# Mutating a minibinder against a YbbR family protein

The target is a YbbR family protein, or possibly one domain of it, from an unclassified Hydrogenobaculum. Its binding site combines exposed beta strands with a neighboring helix and loops.

Target sequence: MVKSKDFMAFSKDIIIKDWQLKLLALFISVGLWLYVNYGNYVPIEVYKTVHVKHKSKDYVYIVEPKNVILSVLVVDRVLNPKTLRDTKAYINARTLKTGINIAKVNIEAPIPFLVKPNLSKPTYVRVFVKKKR

Starting minibinder, 76 residues: DDDNVFVVRKRREDDGRPEYVVAFYAFDDDGEPRTFKERVSADDLMAALDRIVEDARADGFDVDEDKVAAVRRAVQ

Predicted structure:
């Protein structure tokens, strides 16, 4: 007759001895889940205003066109509105001179593994830079 | 507003006509998203955009006319 004490000890030994195998199985399960879902990128077009980074307070920056279309690749199963809100279009003011400039639109993605920038339409914008008077 | 987002994506084309999703994601004062979207054919994209804008405004959300104009140019 097996006493309940011996049964509890047997069950505990199985759990303790197999802890590394349970962690490995969890790792493999997570890895398989990621593998199956990693390749499910969906192209989407997001309409965004172009922001100017590294502005000088002494200058006015006028961007034409003001709004661009960002093409981004997102993992379909993790697509959410907050990720799209946090995806931004910007240009760098450091490279701009007074007058008319042509600037490349850059895409900032909040989660680079899950949201991959593709291209901007248009890729280049005009920027008028004037000193404040 | 930069927080509110217009999205257009192609959903399906296996029956010879593409189906599109037009979506507007608005965010309330608590930062919680509200979704206005329609699944339509290419011929109905302009009408869907108009309905989405109307519905979002009826619910009290600000809709940026410059962005709406950009979407209209893209779907024409």
């Amino acid at each position: 007759m097996v006493k309940s004490k011996d049964f509890m000890a047997f069950s505990k030994d199985i759990i303790i001895k197999d802890w590394q195998l349970k962690l490995l199985a969890l790792f493999i399960s997570v890895g398989l889940w990621l593998y199956v879902n990693y390749g499910n990128y969906v192209p989407i077009e997001v309409y965004k205003t172009v922001h100017v980074k590294h502005k000088s307070k002494d200058y006015v920056y006028i961007v034409e066109p003001k709004n661009v279309i960002l093409s981004v690749l997102v993992v379909d199963r993790v697509l959410n509105p907050k990720t799209l809100r946090d995806t931004k279009a910007y240009i760098n003011a450091r490279t701009l001179k007074t007058g008319i400039n042509i600037a490349k639109v850059n895409i900032e993605a909040p989660i680079p593994f899950l949201v991959k920038p593709n291209l901007s339409k248009p890729t280049y914008v005009r920027v008028f830079v004037k000193k404040k008077r | 507003d930069d927080d509110n987002v217009f999205v257009v994506r192609k959903r399906r084309e296996d029956d010879g006509r593409p189906e599109y999703v037009v979506a507007f994601y608005a965010f309330d004062d608590d930062g919680e998203p509200r979704t206005f979207k329609e699944r339509v054919s290419a011929d109905d994209l302009m009408a869907a955009l108009d309905r989405i804008v109307e519905d979002a405004r009826a619910d009290g959300f600000d809709v940026d006319e410059d962005k709406v104009a950009a979407v209209r140019r893209a779907v024409q």

The binder's first strand pairs with a target strand, its Phe6 and Val8 making backbone hydrogen bonds to target Tyr47 and Glu45, respectively. Its other strands meet the target helix around Pro81, while its second helix lies over target Tyr47. All structures and binding outcomes here are computed, not measured.

Each variant is built on the best design so far, the current lead, and compared with it.

1. V7I enlarges a first-strand valine that rests against target Ile44. Which is predicted to bind more tightly, the variant or the starting design? Result: The starting design. Ile7 reaches target Val46 and Leu84 as well as Ile44, so the contacts alone do not explain the drop.

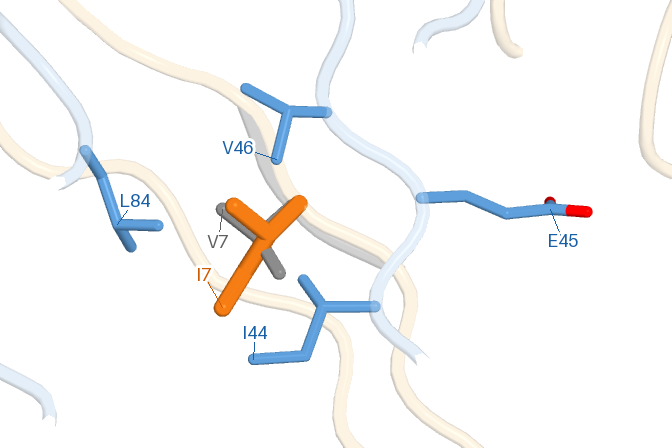
V7I beside target Ile44, Val46 and Leu84, with the old side chain gray, the new one orange and target residues blue. Dashes in these pictures mark polar contacts in a single prediction; the description keeps to bonds found in a majority of the models.

2. F27Y, E32R and V71L come together. Binder Phe27 lies against target Pro81, Lys82 and Arg85, Glu32 grazes target Lys82, and Val71 touches target Tyr47. Is predicted binding better or worse? Result: Far worse. The variant cannot be placed reliably on the target. An arginine near the positively charged helix may be unwelcome, but the three effects cannot be separated.

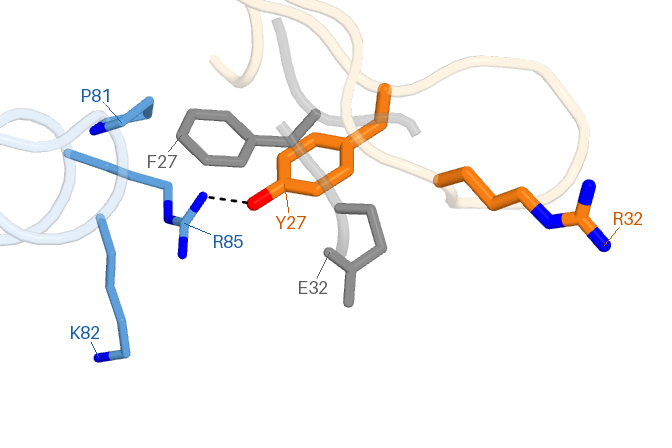
F27Y and E32R with target Pro81, Lys82 and Arg85.

3. V7I is joined by F36Y and K67L. Binder Val7 touches target Ile44, Phe36 in the third strand has no stable partner on the target, and Lys67 in the second helix leans on target Lys48. Is modelled binding enhanced? Result: No, diminished. Ile7 meets target Ile44 and Leu84, Leu67 moves to target Tyr47 and Asn67, and Tyr36 stays out of the interface. The new packing apparently does not repay the cost of these mutations.

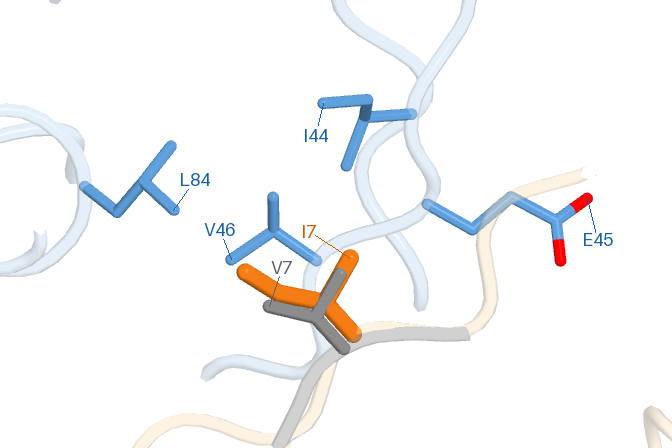
V7I with target Ile44, Glu45, Val46 and Leu84.

4. G31D puts an acidic side chain in the third strand, where glycine only brushes target Lys82 and Arg85. Is it expected to raise or lower affinity? Result: Expected to raise it, and this variant becomes the current lead. Asp31 forms salt bridges with both of those residues. The likely reason for the gain is that a negative charge now complements the basic face of the target helix.

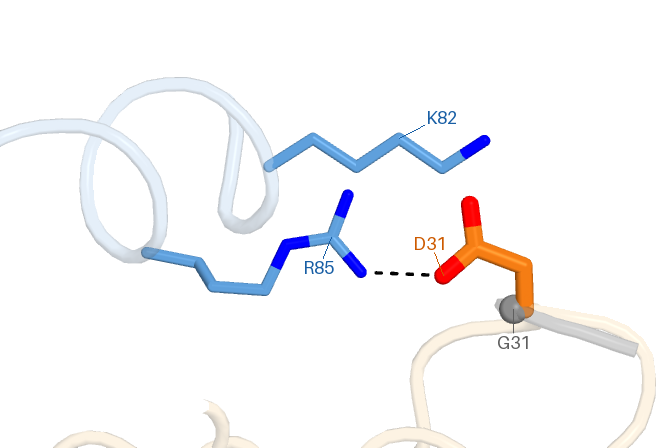
G31D with target Lys82 and Arg85.

5. R9L and K67L replace two positive charges. First-strand Arg9 lies along target Val42 and Ile44 and forms a salt bridge with target Asp76, while Lys67 contacts target Lys48. Which should bind more tightly, this variant or the current lead? Result: The current lead, by prediction. The binder shifts, with Leu9 making a backbone hydrogen bond to target Glu45 and Leu67 touching target Tyr47. Binder Asp3 picks up target His51 and Lys88, while binder Val5 leaves target Leu84 and Arg85. Losing the salt bridge may be part of the cost.

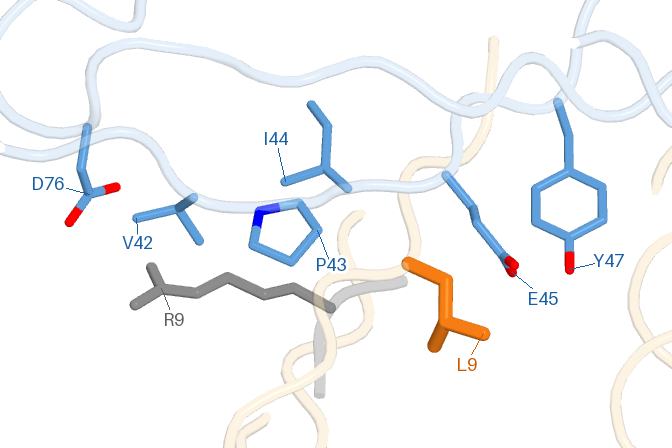
R9L with target Val42, Ile44, Glu45 and Asp76.

6. R9L alone replaces the arginine that reaches target Val42, Ile44 and Asp76. Does it leave predicted binding better or worse? Result: Worse. Leu9 keeps the hydrophobic contacts with target Val42 and Ile44 but cannot pair with Asp76, suggesting that the arginine's charged tip matters.

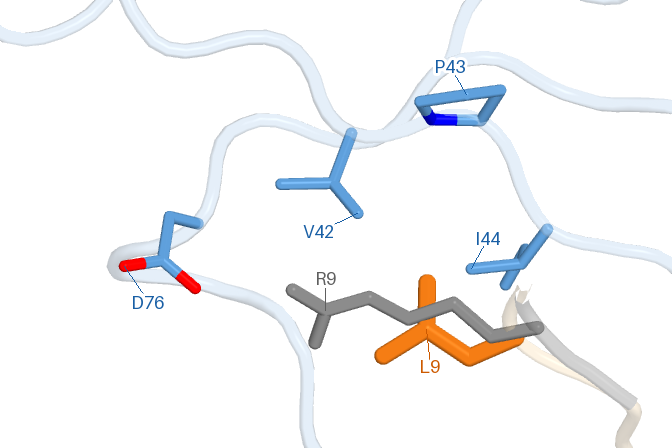
R9L with target Val42, Pro43, Ile44 and Asp76.

7. D66L changes a second-helix aspartate that forms a salt bridge with target Lys66. Is computed binding enhanced? Result: No, diminished. Leu66 only skims target Lys66 and Asn67, and binder Asp2 loses a hydrogen bond to the backbone of target Thr49. The mutation seems to give up a charge pair for very little packing.

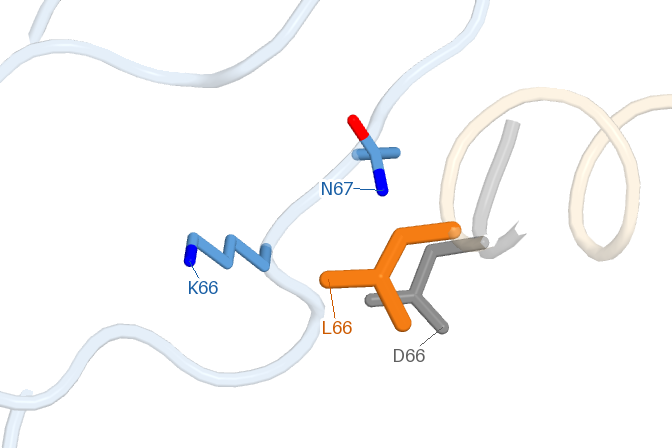
D66L with target Lys66 and Asn67.

8. R9L and K67L are combined with A70L. Binder Arg9 contacts target Val42, Ile44 and Asp76, Lys67 contacts target Lys48, and Ala70 in the second helix scarcely reaches target Tyr47. Is affinity expected to rise or fall? Result: Neither; it looks about equal, and the current lead stays. Leu70 spreads across target Tyr47, Asn67, Val68 and Ile69. Leu9 keeps target Val42 and Ile44, and Leu67 touches target Tyr47, Lys48 and Asn67. Binder Asp2, Val7 and Asp31 lose links to target Thr49, Ile44 and Lys82, respectively. Only A70L separates this from variant 5, so its broader packing probably offsets the other two mutations.

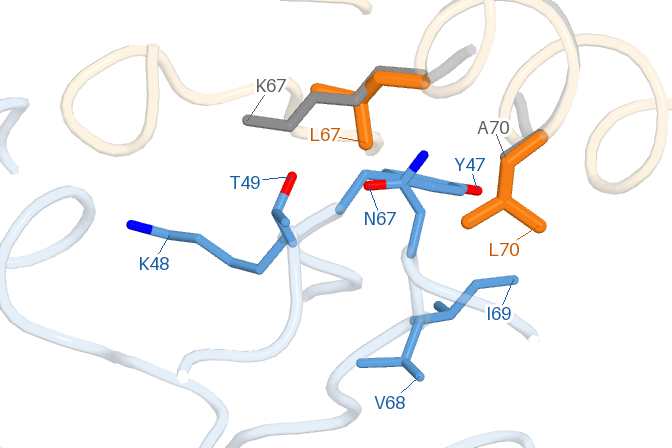
K67L and A70L with target Tyr47, Lys48, Asn67, Val68 and Ile69.

9. K67L alone swaps out the lysine lying against target Lys48. Which is modelled as the tighter binder, the variant or the current lead? Result: The current lead, by a wide margin. Leu67 settles on target Tyr47 instead, and binder Asp2 loses its hydrogen bond to the target Thr49 backbone. A long side chain with a polar end may suit this spot better than a branched hydrophobic one. The contacts leave unclear why the penalty is larger than in variant 5.

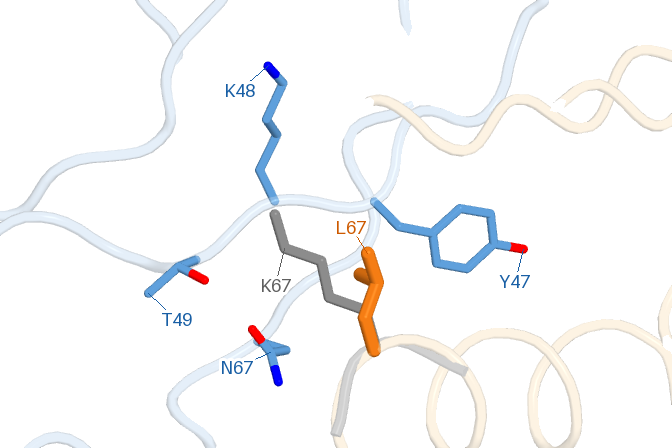
K67L with target Tyr47, Lys48, Thr49 and Asn67.

10. V7I and K67L alter the residues touching target Ile44 and Lys48, respectively. Is predicted binding better or worse? Result: Far worse. Ile7 contacts target Ile44 and Val46, and Leu67 contacts target Tyr47 and Asn67. Binder Asp2 loses its bond to target Thr49, and binder Asp31 its salt bridge to target Arg85. Judging from variant 9, K67L could account for much of the decline.

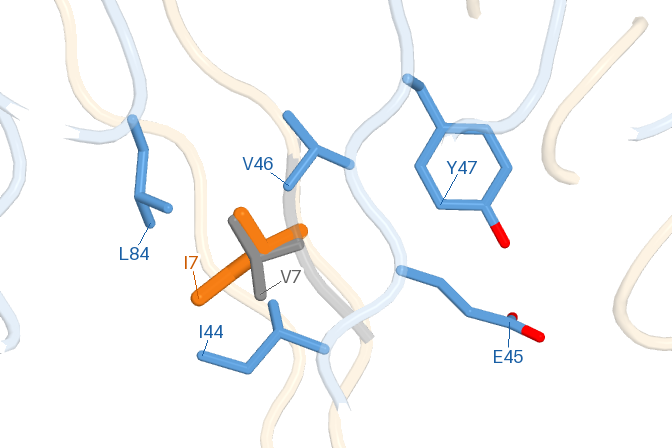
V7I with target Ile44, Val46, Tyr47 and Leu84.

11. D3E, F27D and A70K are made together. In the binder's opening loop, Asp3 touches target Arg85; Phe27 covers target Pro81, Lys82 and Arg85; and Ala70 lightly contacts target Tyr47. Is modelled binding enhanced? Result: No, greatly diminished. No dependable bound structure emerges. An aspartate might seem a good match for the basic helix, but it plausibly cannot replace the ring's packing, and the other mutations may also contribute.

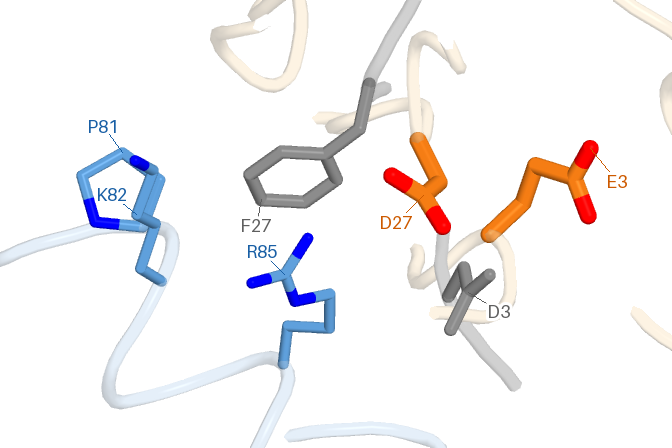
F27D and D3E, overlaid on the earlier design's pose, with target Pro81, Lys82 and Arg85.

12. F27L alone exchanges the second-strand ring on target Pro81, Lys82 and Arg85 for a smaller hydrophobic group. Is it expected to strengthen or weaken binding? Result: Expected to weaken it sharply. The binder's placement becomes uncertain. Hydrophobicity alone appears insufficient here, perhaps because a flat ring fits against proline and the long stems of lysine and arginine in a way leucine cannot.

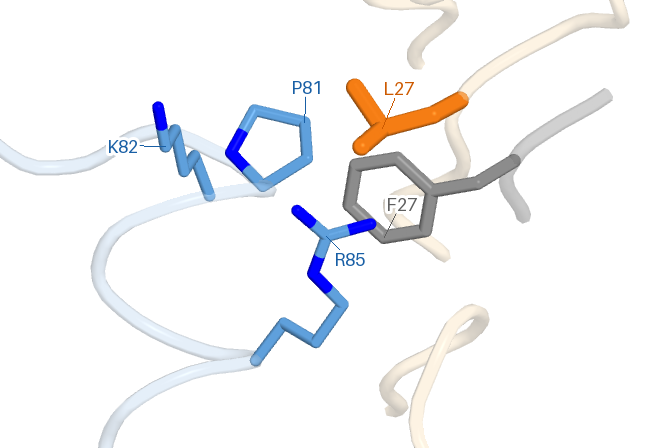
F27L with target Pro81, Lys82 and Arg85.

13. F27S and D31E both face the target helix, where binder Phe27 covers target Pro81, Lys82 and Arg85 and binder Asp31 pairs with the latter two. Does the variant or the current lead have the higher predicted affinity? Result: The current lead, by far. There is no trustworthy structure from which to read new contacts. Glutamate preserves the charge, so losing the ring is the likelier cause, although D31E is not tested alone.

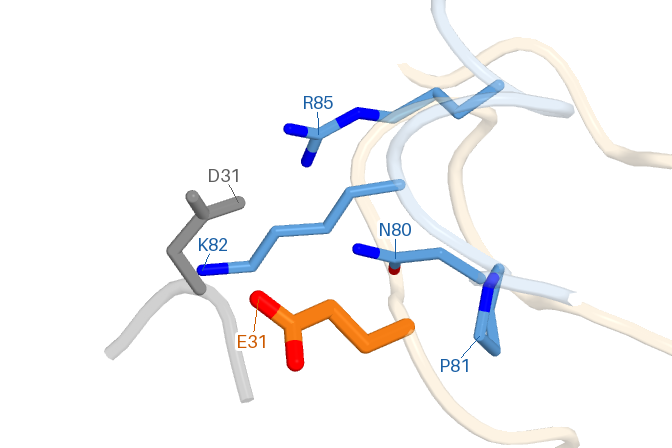
D31E, overlaid on the earlier design's pose, with target Asn80, Pro81, Lys82 and Arg85.

14. V7I, E19Y and A70L are combined. Binder Val7 touches target Ile44, second-strand Glu19 makes no lasting target contact, and Ala70 just reaches target Tyr47. Is predicted binding better or worse? Result: Better, and all three join G31D in the current lead. Leu70 covers target Tyr47, Asn67, Val68 and Ile69, Ile7 moves to target Val46, and Tyr19 remains off the interface. Binder Lys67 gains contacts with target Thr49 and Asn67, including a hydrogen bond to Thr49. Variant 8 makes A70L a plausible contributor, but the credit cannot be divided here.

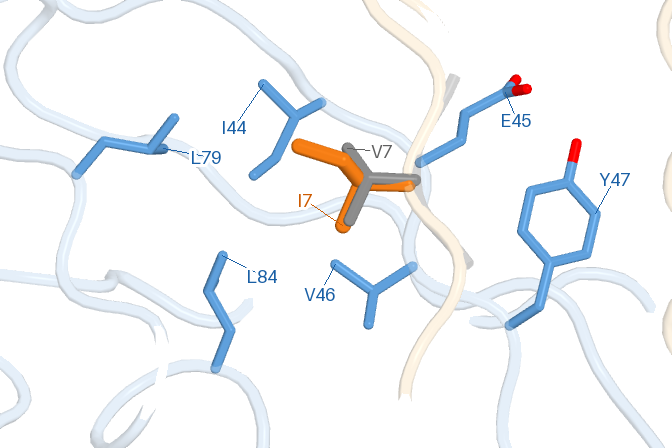
V7I with target Ile44, Val46, Leu79 and Leu84.

15. V22L in the second strand and M46V in the first helix change binder residues with no consistent target contact. Is computed binding enhanced? Result: Yes, enhanced, and both are carried into the current lead. Neither new side chain engages the target, so contacts do not explain the gain. A change in the binder's internal packing is one possibility.

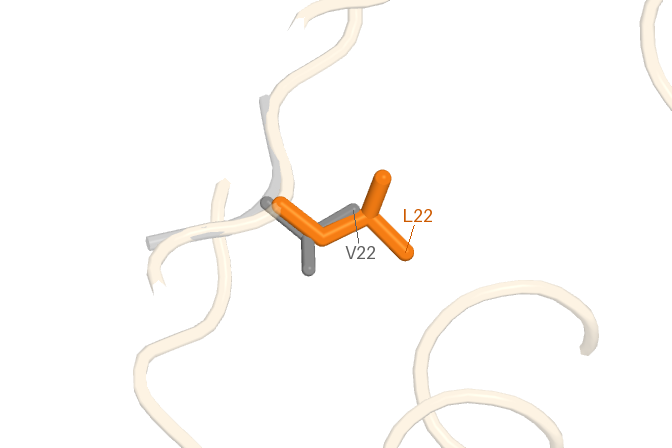
V22L, with no target residue near enough to be drawn.

16. D2G, F27Y and L70F alter three separate patches. Binder Asp2 hydrogen-bonds to target Lys48, Thr49 and His51; Phe27 sits on target Pro81, Lys82 and Arg85; and Leu70 spans target Tyr47 and Asn67 through Ile69. Is affinity expected to rise or fall? Result: Expected to fall steeply. Gly2 lets go of the target, while Phe70 keeps leucine's partners. Tyr27 touches target Pro81 and Arg85 and hydrogen-bonds to the Pro81 backbone. Binder Asp31 loses its salt bridges, and binder Lys67 leaves target Lys48. The lost polar interactions probably matter, though no single mutation can be blamed.

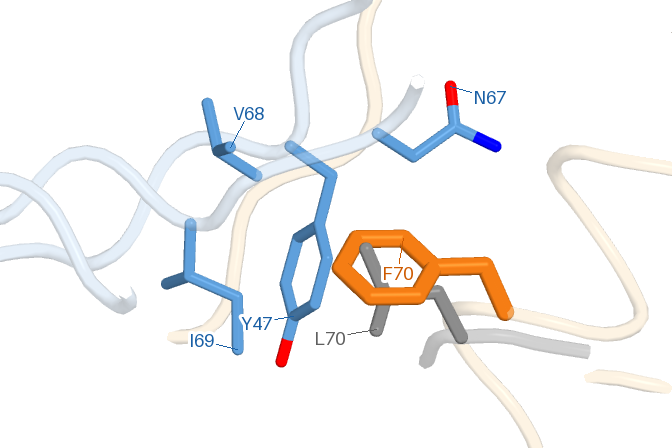
L70F with target Tyr47, Asn67, Val68 and Ile69.

17. E54A accompanies K67L. Glu54 in the binder's first helix has no regular target partner, while Lys67 now contacts target Lys48, Thr49 and Asn67. Which is predicted to bind more tightly, the variant or the current lead? Result: The current lead. Ala54 stays clear of the target, and Leu67 meets target Tyr47, Lys48 and Asn67 without lysine's hydrogen bond to Thr49. Binder Val5 gains target Leu84 and Arg85, apparently too little to compensate.

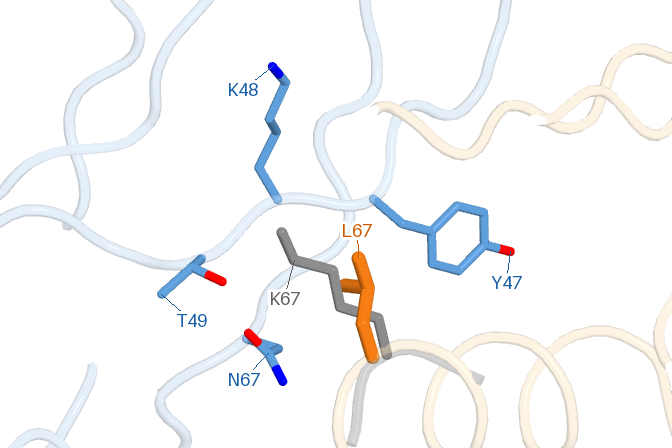
K67L with target Tyr47, Lys48, Thr49 and Asn67.

18. K67L by itself replaces the lysine that touches target Lys48 and Asn67 and hydrogen-bonds to target Thr49. Is modelled binding better or worse than with the current lead? Result: Worse. Leu67 again contacts target Tyr47, Lys48 and Asn67, while binder Val5 trades target Lys48 for Leu84 and Arg85. The decline does not require E54A, which supports the idea that this partly polar spot prefers lysine.

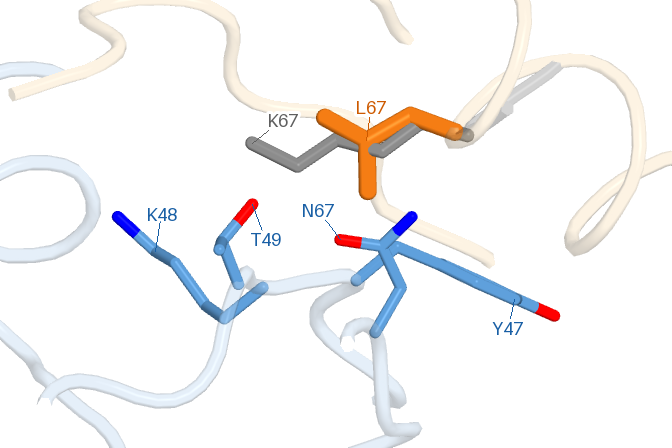
K67L beside target Tyr47, Lys48, Thr49 and Asn67.

The best design overall is variant 15, carrying V7I, E19Y, V22L, G31D, M46V and A70L. It is predicted to bind far better than the starting design, with a confidently modelled interface.

Final sequence: DDDNVFIVRKRREDDGRPYYVLAFYAFDDDDEPRTFKERVSADDLVAALDRIVEDARADGFDVDEDKVALVRRAVQ

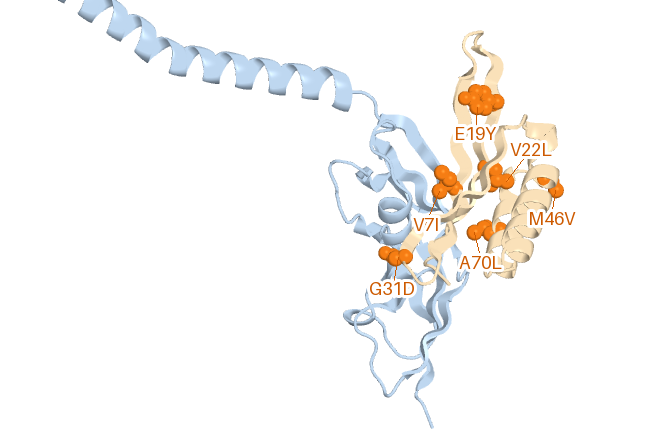
The final complex, with the target pale blue, the binder pale orange and side chains that differ from the start as orange spheres.

For this target, the predictions favor a paired strand with well-fitted packing on either side. Binder Phe6 and Val8 supply the backbone pairing. On one side, Phe27 covers the target helix around Pro81, supported by binder Tyr25 and Pro33. On the other, leucine at binder position 70 spans target Tyr47 and Asn67 through Ile69, with binder Val71 and Ala74 also against Tyr47.

Around that core, the predictions favor matched polar side chains: Asp31 for target Lys82 and Arg85, Arg9 for target Asp76, Asp66 for target Lys66, and Lys67 beside target Lys48 and Thr49. In the final model, binder Arg11 also pairs with target Asp76, and binder Asp2 hydrogen-bonds to target Lys48, Thr49 and His51. The predictions argue against leucine at binder positions 9, 66 and 67, and against replacing Phe27, since every variant that changes it is computed to bind far worse.